The target was acyl-coenzyme A thioesterase THEM4.

Target sequence: MENGLELEFMPSEEHQAFPGMINGGIIGTLLDCHGNWTAAIALMDEQGLEEPPCTVTASYSIKLRRPTPLGVSLIVRSQISKIDGSRVEVEMTLEADDKVCASGSGLFVAVEEGHPAYHRWS

Starting minibinder sequence: NPKRRMFIYIEIVEKDGDKVKVKVTVKIRWKDKNGNLKEITRSKTFELPASVVNPSYILLIILIALGNV

Co-folded model of the target and the binder:
């Protein structure tokens, strides 16, 4: 499987669900965002594009395996498991203190201008 | 494919009465096969009602709006 991206994120107090514990929704958001960028970069590379295409989430799932602590960097890593045209399957982990706190997988799809979910970064 | 590192920055860039502007920046950095440092940087700015009082919900809403459903 191809290497994806590595994200380092330092959470803050507003990201907690309980004192010392990061909100599961924030974790899900990090994986969804990281998965999309992983897919966009993978398609850019495969197609020889100058810029990453716009991708959207078709589906994703996460498993919350351990409490995710506040006070240390979170490391999100991804691997590309399959590319099929405009569709990219991505596997992800989120670690804190060298322990896997969450894992996820997602299906991300490139979309063109005219699609309802098309969006642009600047 | 080269190993790439991703960074996310979230910043409140303006508060004006009943509104808040939030800027989300993504940076992706790597070395190419020749050892040259490369970077992609992209940003989006969102305007939200200041009445949203939970910072965690603001960040969640912004990240969702970045193309995640």
């Amino acid at each position: 499987m191809e290497n994806g991206l590595e994200l380092e994120f330092m959470p803050s107090e507003e990201h907690q669900a309980f004192p010392g514990m990061i909100n599961g929704g924030i974790i899900g958001t990090l994986l969804d965002c990281h998965g999309n960028w992983t897919a966009a970069i993978a398609l850019m590379d495969e197609q020889g594009l100058e810029e990453p295409p716009c991708t959207v989430t078709a589906s994703y799932s996460i498993k919350l395996r351990r409490p995710t602590p506040l006070g240390v960097s979170l490391i999100v890593r991804s691997q590309i498991s399959k590319i099929d045209g405009s569709r990219v399957e991505v596997e992800m982990t989120l670690e804190a203190d060298d322990k896997v706190c969450a894992s996820g997988s997602g299906l991300f799809v490139a979309v063109e201008e005219g699609h309802p979910a098309y969006h642009r970064w600047s | 494919n080269p190993k790439r590192r991703m960074f996310i920055y979230i910043e409140i860039v303006e508060k004006d009465g009943d509104k808040v502007k939030v800027k989300v920046t993504v940076k992706i950095r790597w070395k190419d096969k020749n050892g040259n440092l490369k970077e992609i940087t992209r940003s989006k700015t969102f305007e939200l009602p200041a009445s949203v009082v939970n910072p965690s919900y603001i960040l969640l809403i912004i990240l969702i709006a970045l193309g995640n459903v």

All structures and changes in binding described here were predicted, not measured.

## Candidate 1

Met6Tyr+Phe7Ile was predicted to be harmful and was dropped. Binder Met6, on the first strand, had rested against target Leu5, Leu7, His34 and Trp37 while pairing its backbone with target Glu6. Binder Phe7 had only grazed target Leu7. The mutant could not be placed reliably on the target. A rigid tyrosine may have fitted poorly where flexible methionine had sat, although the mutations were not tested separately.

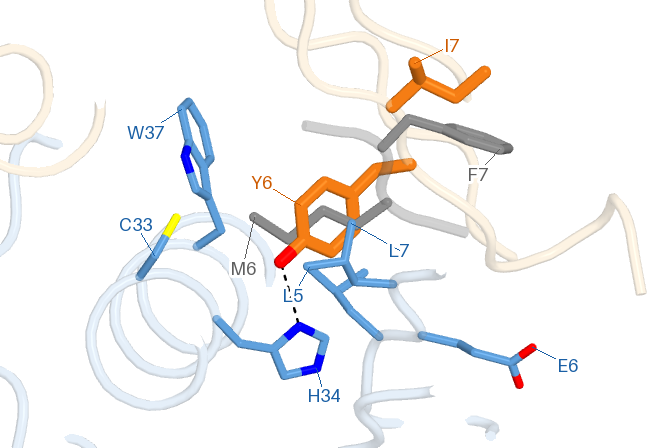
Met6Tyr+Phe7Ile near target Leu5, Leu7, His34 and Trp37, with old side chains gray, new ones orange and target residues blue. These views use one predicted model apiece and draw its polar contacts as dashes; a bond that most other predictions lack is treated as absent in the text.

## Candidate 2

Val26Phe+Leu66Thr scored about level with the parent sequence and was not adopted. On the binder's second strand, Phe26 kept valine's contacts with target Trp37 and Trp121 and also reached Cys33. On the binder's helix, Thr66 traded packing on target Trp121 and a backbone hydrogen bond to His119 for contact with Cys33. Packing on target Leu5 and His15 thinned elsewhere, so gains and losses may have cancelled.

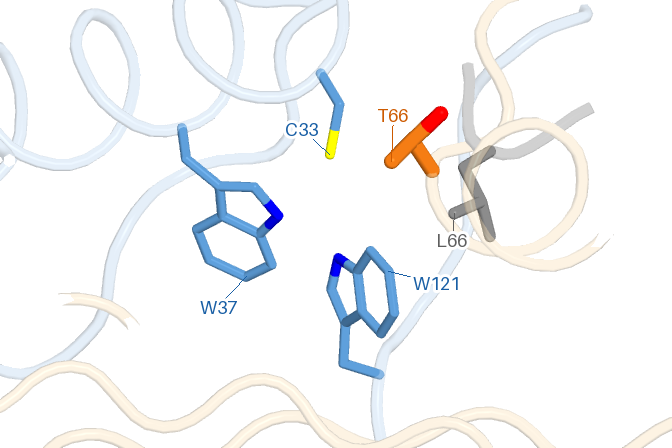
Leu66Thr with target Cys33, Trp37 and Trp121.

## Candidate 3

Arg5Lys+Ile28Tyr was expected to reduce affinity and was set aside. Binder Arg5 had formed a salt bridge with target Glu8, and Ile28, on the binder's second strand, had lain against target Leu5, Trp37 and Ile41. No dependable bound arrangement emerged for the mutant. Since lysine preserved the charge, crowding of that hydrophobic patch by tyrosine seemed the likelier cause, though this remained an inference.

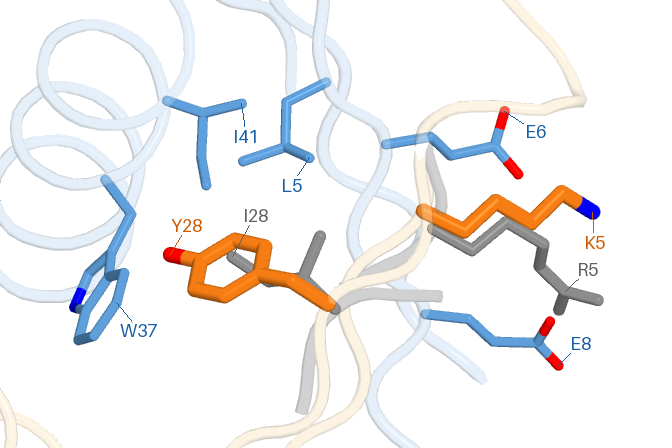
Arg5Lys+Ile28Tyr with target Leu5, Glu8, Trp37 and Ile41.

## Candidate 4

Leu63Met+Leu66Lys was predicted to be harmless but offered no advantage, so the parent sequence stayed. In the binder's helix, Met63 packed against target Thr29 as leucine had. Binder Lys66 left target His119 and Trp121 to lie along Asn36 and Trp37 and hydrogen-bond to Thr55, while binder Leu59 lost target His15. Position 66 had now accepted both threonine and lysine, perhaps because each found alternative partners.

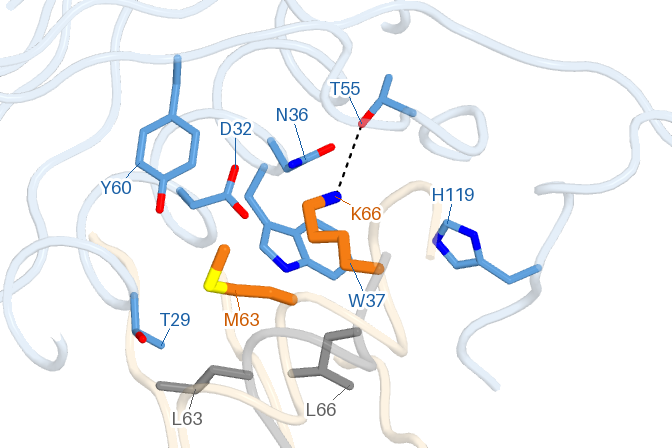
Leu63Met+Leu66Lys with target Thr29, Asn36, Trp37, Thr55 and His119.

## Candidate 5

Asn1Ser+Val24Met scored above the parent sequence and replaced it. At the binder's N-terminus, a hydrogen bond from Asn1 to target Glu2 gave way to a backbone hydrogen bond from Ser1 to target Asn3. Met24, on the binder's second strand, kept valine's contact with target Trp121. The longer side chain may have settled better against the indole ring, but neither mutation could be credited alone.

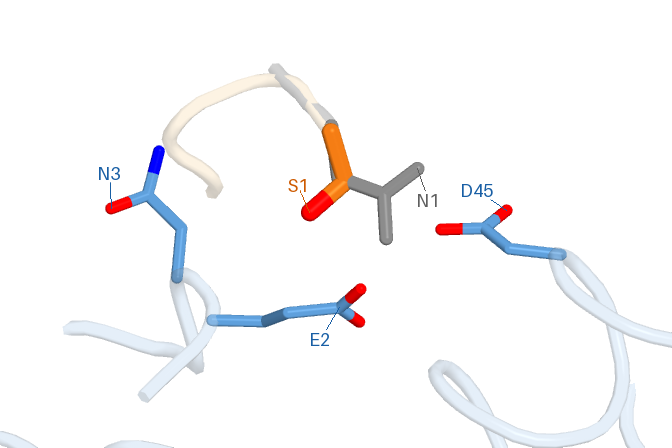
Asn1Ser with target Glu2, Asn3 and Asp45.

## Candidate 6

Pro2Asn+Ile40Val scored below the new parent sequence and was discarded. Binder position 2 stayed peripheral, brushing target Glu2 instead of Asn3. On the binder's third strand, Ile40 had spanned target Met44 and Pro52, whereas the shorter valine reached only Pro52. Binder Ser1 also lost its bond to target Asn3, and binder Arg5 its salt bridge to target Glu8. Reduced packing or a looser terminus without proline could have been responsible.

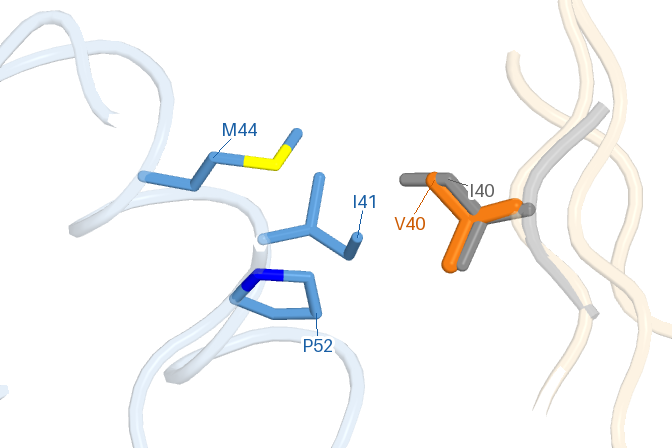
Ile40Val with target Ile41, Met44 and Pro52.

## Candidate 7

Lys38Arg+Ile40Val, both on the third strand, was predicted to be harmful and was not kept. Binder Arg38 skimmed target Met44, Leu49 and Glu50, where lysine had made no lasting contact. This time Val40 retained target Met44 and Pro52, so losing Met44 could not be a general explanation. Binder Arg4 gained target Asn3 and binder Trp30 gained target Ile41, but the polar links from binder Ser1 and Arg5 disappeared again.

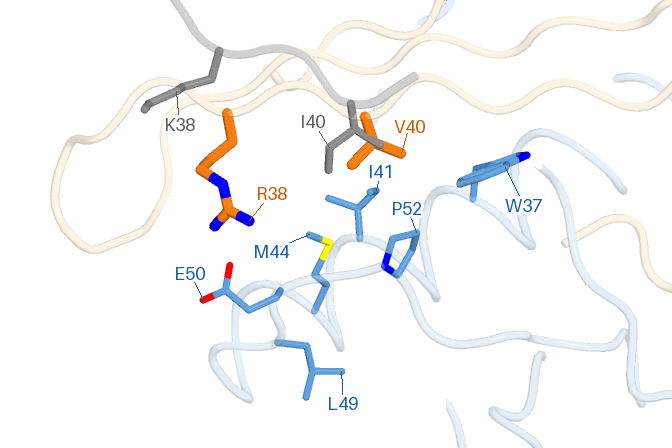
Lys38Arg+Ile40Val with target Met44, Leu49, Glu50 and Pro52.

## Candidate 8

With Arg4Tyr+Arg42Asp, affinity was expected to fall, and the parent sequence stood. On the binder's first strand, Tyr4 preserved the packing and backbone pairing but replaced a salt bridge to target Asp45 with a hydrogen bond. On its third strand, Asp42 stayed against target Trp37 and Trp121 and bonded to the Ser122 backbone, but lost the salt bridge to target Glu51. Removing positive charge opposite these acidic residues plausibly outweighed new contacts along the target's N-terminus.

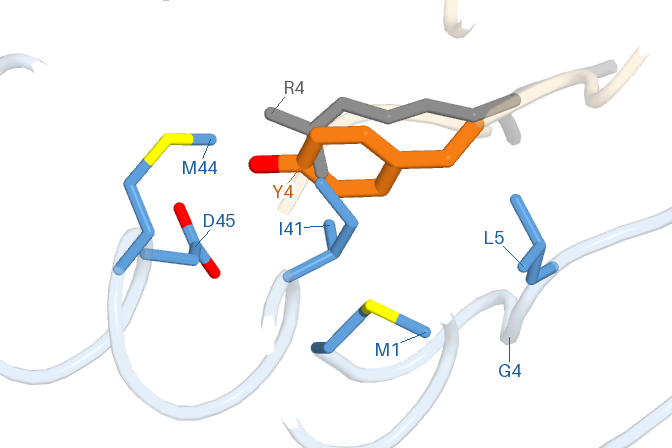
Arg4Tyr with target Met1, Leu5, Ile41 and Asp45.

## Candidate 9

Met6Arg+Arg42His scored below the parent sequence and went no further. Binder Arg6 kept its backbone pairing, reached target Cys33 and hydrogen-bonded to His34, but lost target Leu7 and brought a charge into a largely hydrophobic site. Binder His42 lost target Trp37 and held Glu51 by a hydrogen bond instead of a salt bridge. Either change could have been costly.

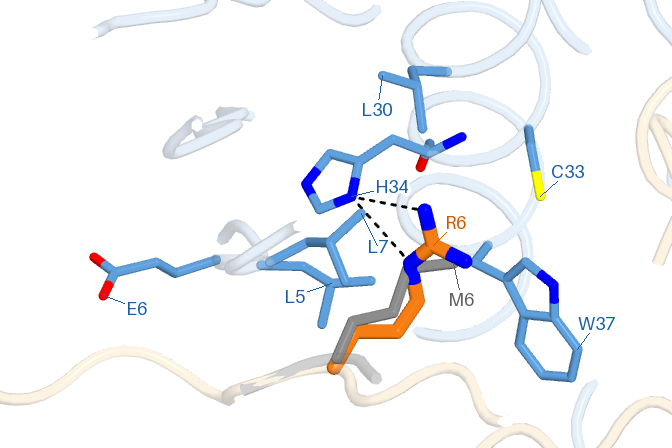
Met6Arg with target Leu5, Leu7, Cys33, His34 and Trp37.

## Candidate 10

Ile58Tyr+Ile64Arg was predicted to be helpful, and both helix mutations were carried forward. Neither isoleucine had engaged the target consistently. Binder Tyr58 now packed against target His15, and binder Leu66 gained target Asn36, while Arg64 still had no stable partner. Pairing an aromatic ring with histidine offered a reasonable explanation, although a contribution from the arginine could not be excluded.

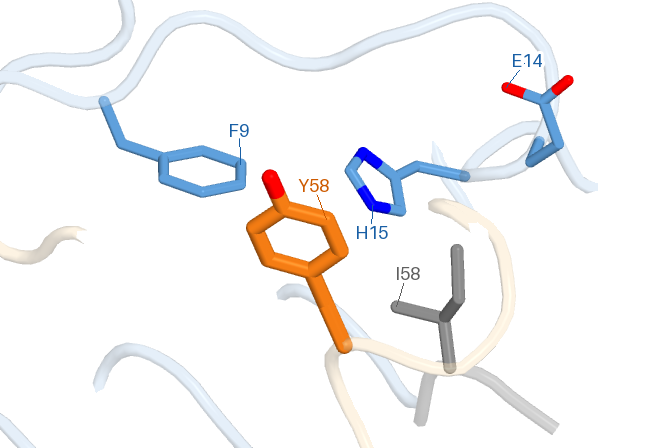
Ile58Tyr with target Phe9, Glu14 and His15.

## Candidate 11

Pro2Asn+Lys38Arg was expected to reduce affinity and was rejected. Binder Pro2 had made only glancing contact with target Asn3, and neither Asn2 nor Arg38 held on to the target. The contacts did not explain this result.

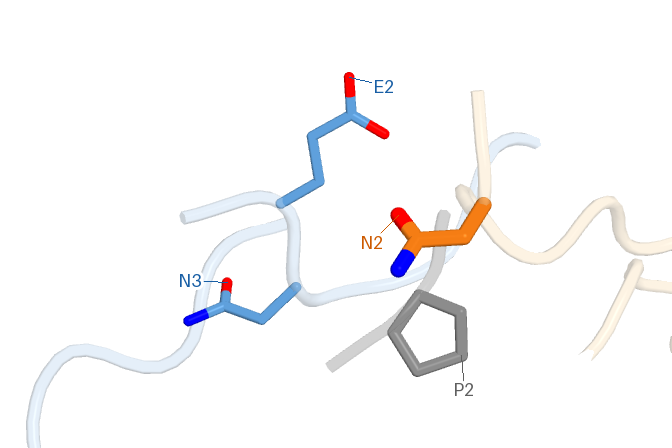
Pro2Asn with target Glu2 and Asn3.

## Candidate 12

Pro2Asn+Ile40Val, retried on the updated parent sequence, again scored below it and was dropped. As in candidate 6, binder Asn2 merely brushed target Glu2, and Val40 kept target Pro52 but lost Met44. Binder Lys44 also lost target His119. Every pairing of Pro2Asn, Lys38Arg and Ile40Val had now been predicted to be harmful, yet none had been tested alone.

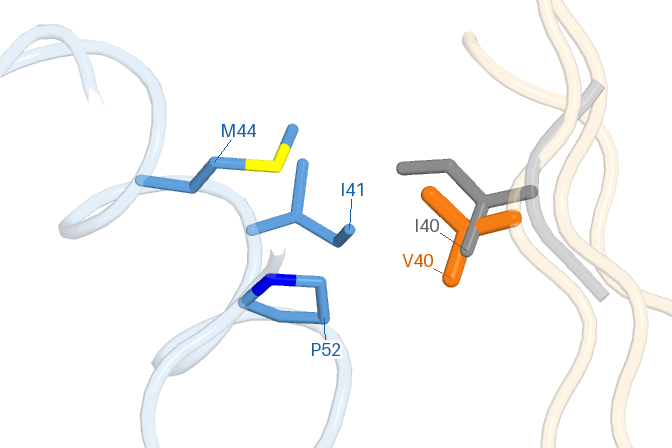
Ile40Val beside target Ile41, Met44 and Pro52.

## Candidate 13

Ser56Phe+Ala65Gly was predicted to be harmful, leaving the parent sequence in place. At the start of the binder's helix, Phe56 covered target Glu14, His15, Asn23 and Ile26, where serine had scarcely reached Glu14. However, Gly65 gave up alanine's packing on target Trp121, binder Ile62 lost target Thr29 and Cys33, and binder Leu66 lost target Asp32. Glycine may have loosened the helix, or phenylalanine may have tilted it away.

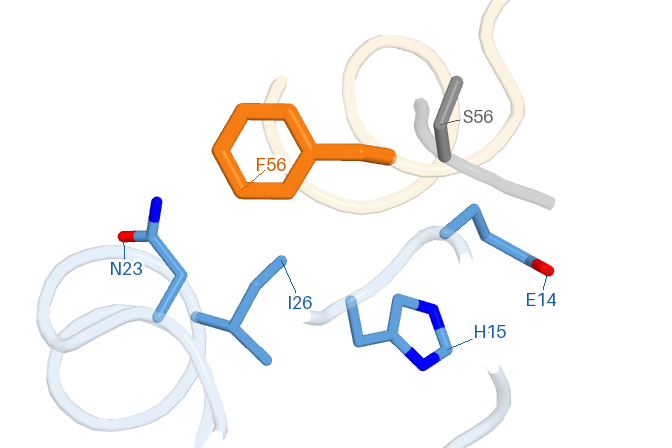
Ser56Phe with target Glu14, His15, Asn23 and Ile26.

## Candidate 14

Ile10Ser+Pro55Thr was expected to enhance affinity and became the parent sequence. Position 10, on the binder's first strand, had no persistent target contact before or after, and Thr55, in the loop before the helix, touched target Glu14 more lightly than proline had. The binder shifted, however, bringing its Leu59 against target Phe9 and His15 and its Leu60 against target Ile26. Binder Met24 and Val26 left target Trp121, and binder Ser43 lost its backbone pairing with target Ser122. The benefit therefore appeared indirect, perhaps arising from a better seated helix.

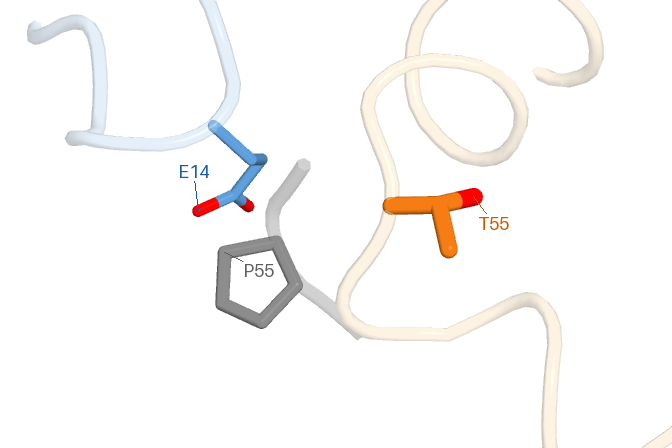
Pro55Thr near target Glu14, with the old binder superimposed on the new pose.

## Candidate 15

Lys44Arg+Leu63Arg scored below the parent sequence and was not retained. On the binder's third strand, Arg44 kept target Trp121 and added His119. In the helix, Arg63 kept target Thr29 and gained a salt bridge to Asp32 and a hydrogen bond to Tyr60, but surrendered leucine's packing on target Leu30 and Cys33. Binder Leu60, Leu66 and Val69 also lost contacts. The new polar links apparently did not repay the disrupted packing.

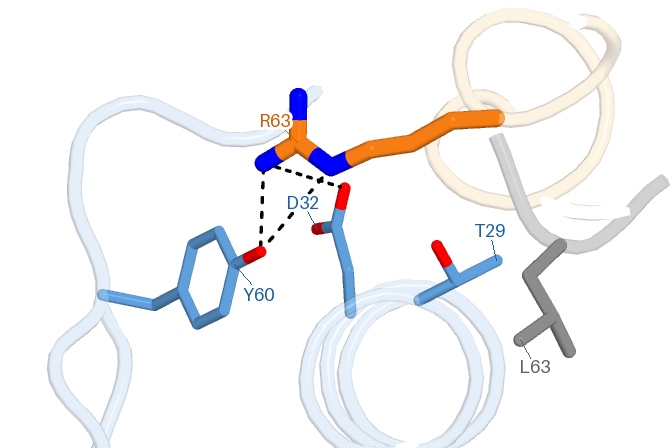
Leu63Arg near target Thr29, Asp32 and Tyr60, with the old binder superimposed on the new pose.

## Candidate 16

Leu63Trp+Val69Thr was predicted to be severely harmful and was discarded. Binder Trp63 kept target Thr29 and Leu30 but exchanged Cys33 for Phe9. The binder's C-terminal Val69 had nestled among target Asn36, Trp37, Ala40 and Pro52, with backbone hydrogen bonds to Thr55 and Trp121; Thr69 retained only a faint touch on Asn36. Threonine's hydroxyl may have suited that site poorly, or the bulky tryptophan may have displaced the end of the helix.

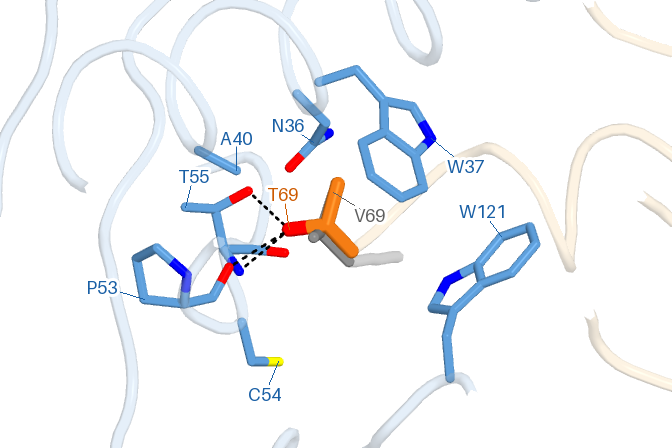
Val69Thr with target Asn36, Trp37, Ala40, Thr55 and Trp121.

## What the predictions favored

The best design was candidate 14, which carried Asn1Ser+Ile10Ser+Val24Met+Pro55Thr+Ile58Tyr+Ile64Arg. It scored far above the starting design, and its interface was predicted with confidence.

Final sequence: SPKRRMFIYSEIVEKDGDKVKVKMTVKIRWKDKNGNLKEITRSKTFELPASVVNTSYYLLIILRALGNV

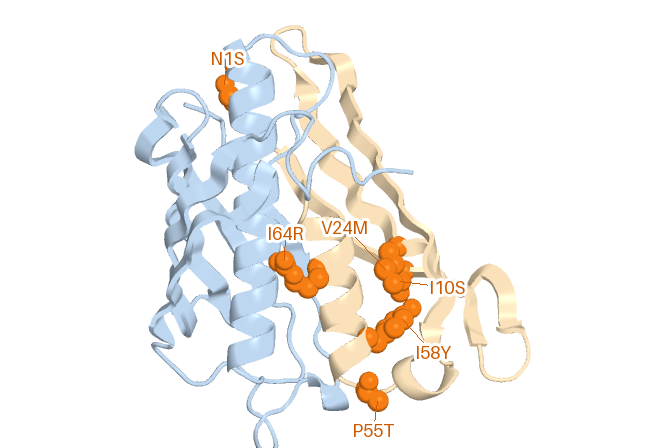
The final complex, with the target pale blue, the binder pale orange and side chains that differ from the start as orange spheres.

The predictions favored a first strand paired with the backbone of target Glu6, supported by nonpolar side chains. Flexible binder Met6 fitted among target Leu5, Leu7, His34 and Trp37, binder Ile28 met target Leu5, Trp37 and Ile41, and binder Ile40 spanned target Met44 and Pro52. Around this packing, binder Arg4, Arg42 and, in the final pose, Arg64 formed salt bridges with target Asp45, Glu51 and Asp32, respectively.

Along the helix, the preference was for medium-sized aliphatic residues. Binder Leu59, Leu60 and Leu63 covered target Phe9, His15, Ile26, Thr29, Leu30 and Cys33, and just beyond them binder Val69 secured the C-terminus. Binder position 66 tolerated polar replacements, position 26 phenylalanine and position 63 methionine. Serine at 10 and threonine at 55 were favored as a pair despite making little direct contact.

The changes to avoid, all judged within paired mutations, were tyrosine or arginine at binder position 6, tyrosine at 28, loss of the arginines at 4 and 42, phenylalanine at 56 with glycine at 65, arginine at 63, and any pairing of Pro2Asn, Lys38Arg and Ile40Val. Tryptophan at 63 with threonine at 69 carried the largest predicted penalty. Added contacts were generally not favored when they came at the expense of this nonpolar packing or the salt bridges to target Asp45 and Glu51.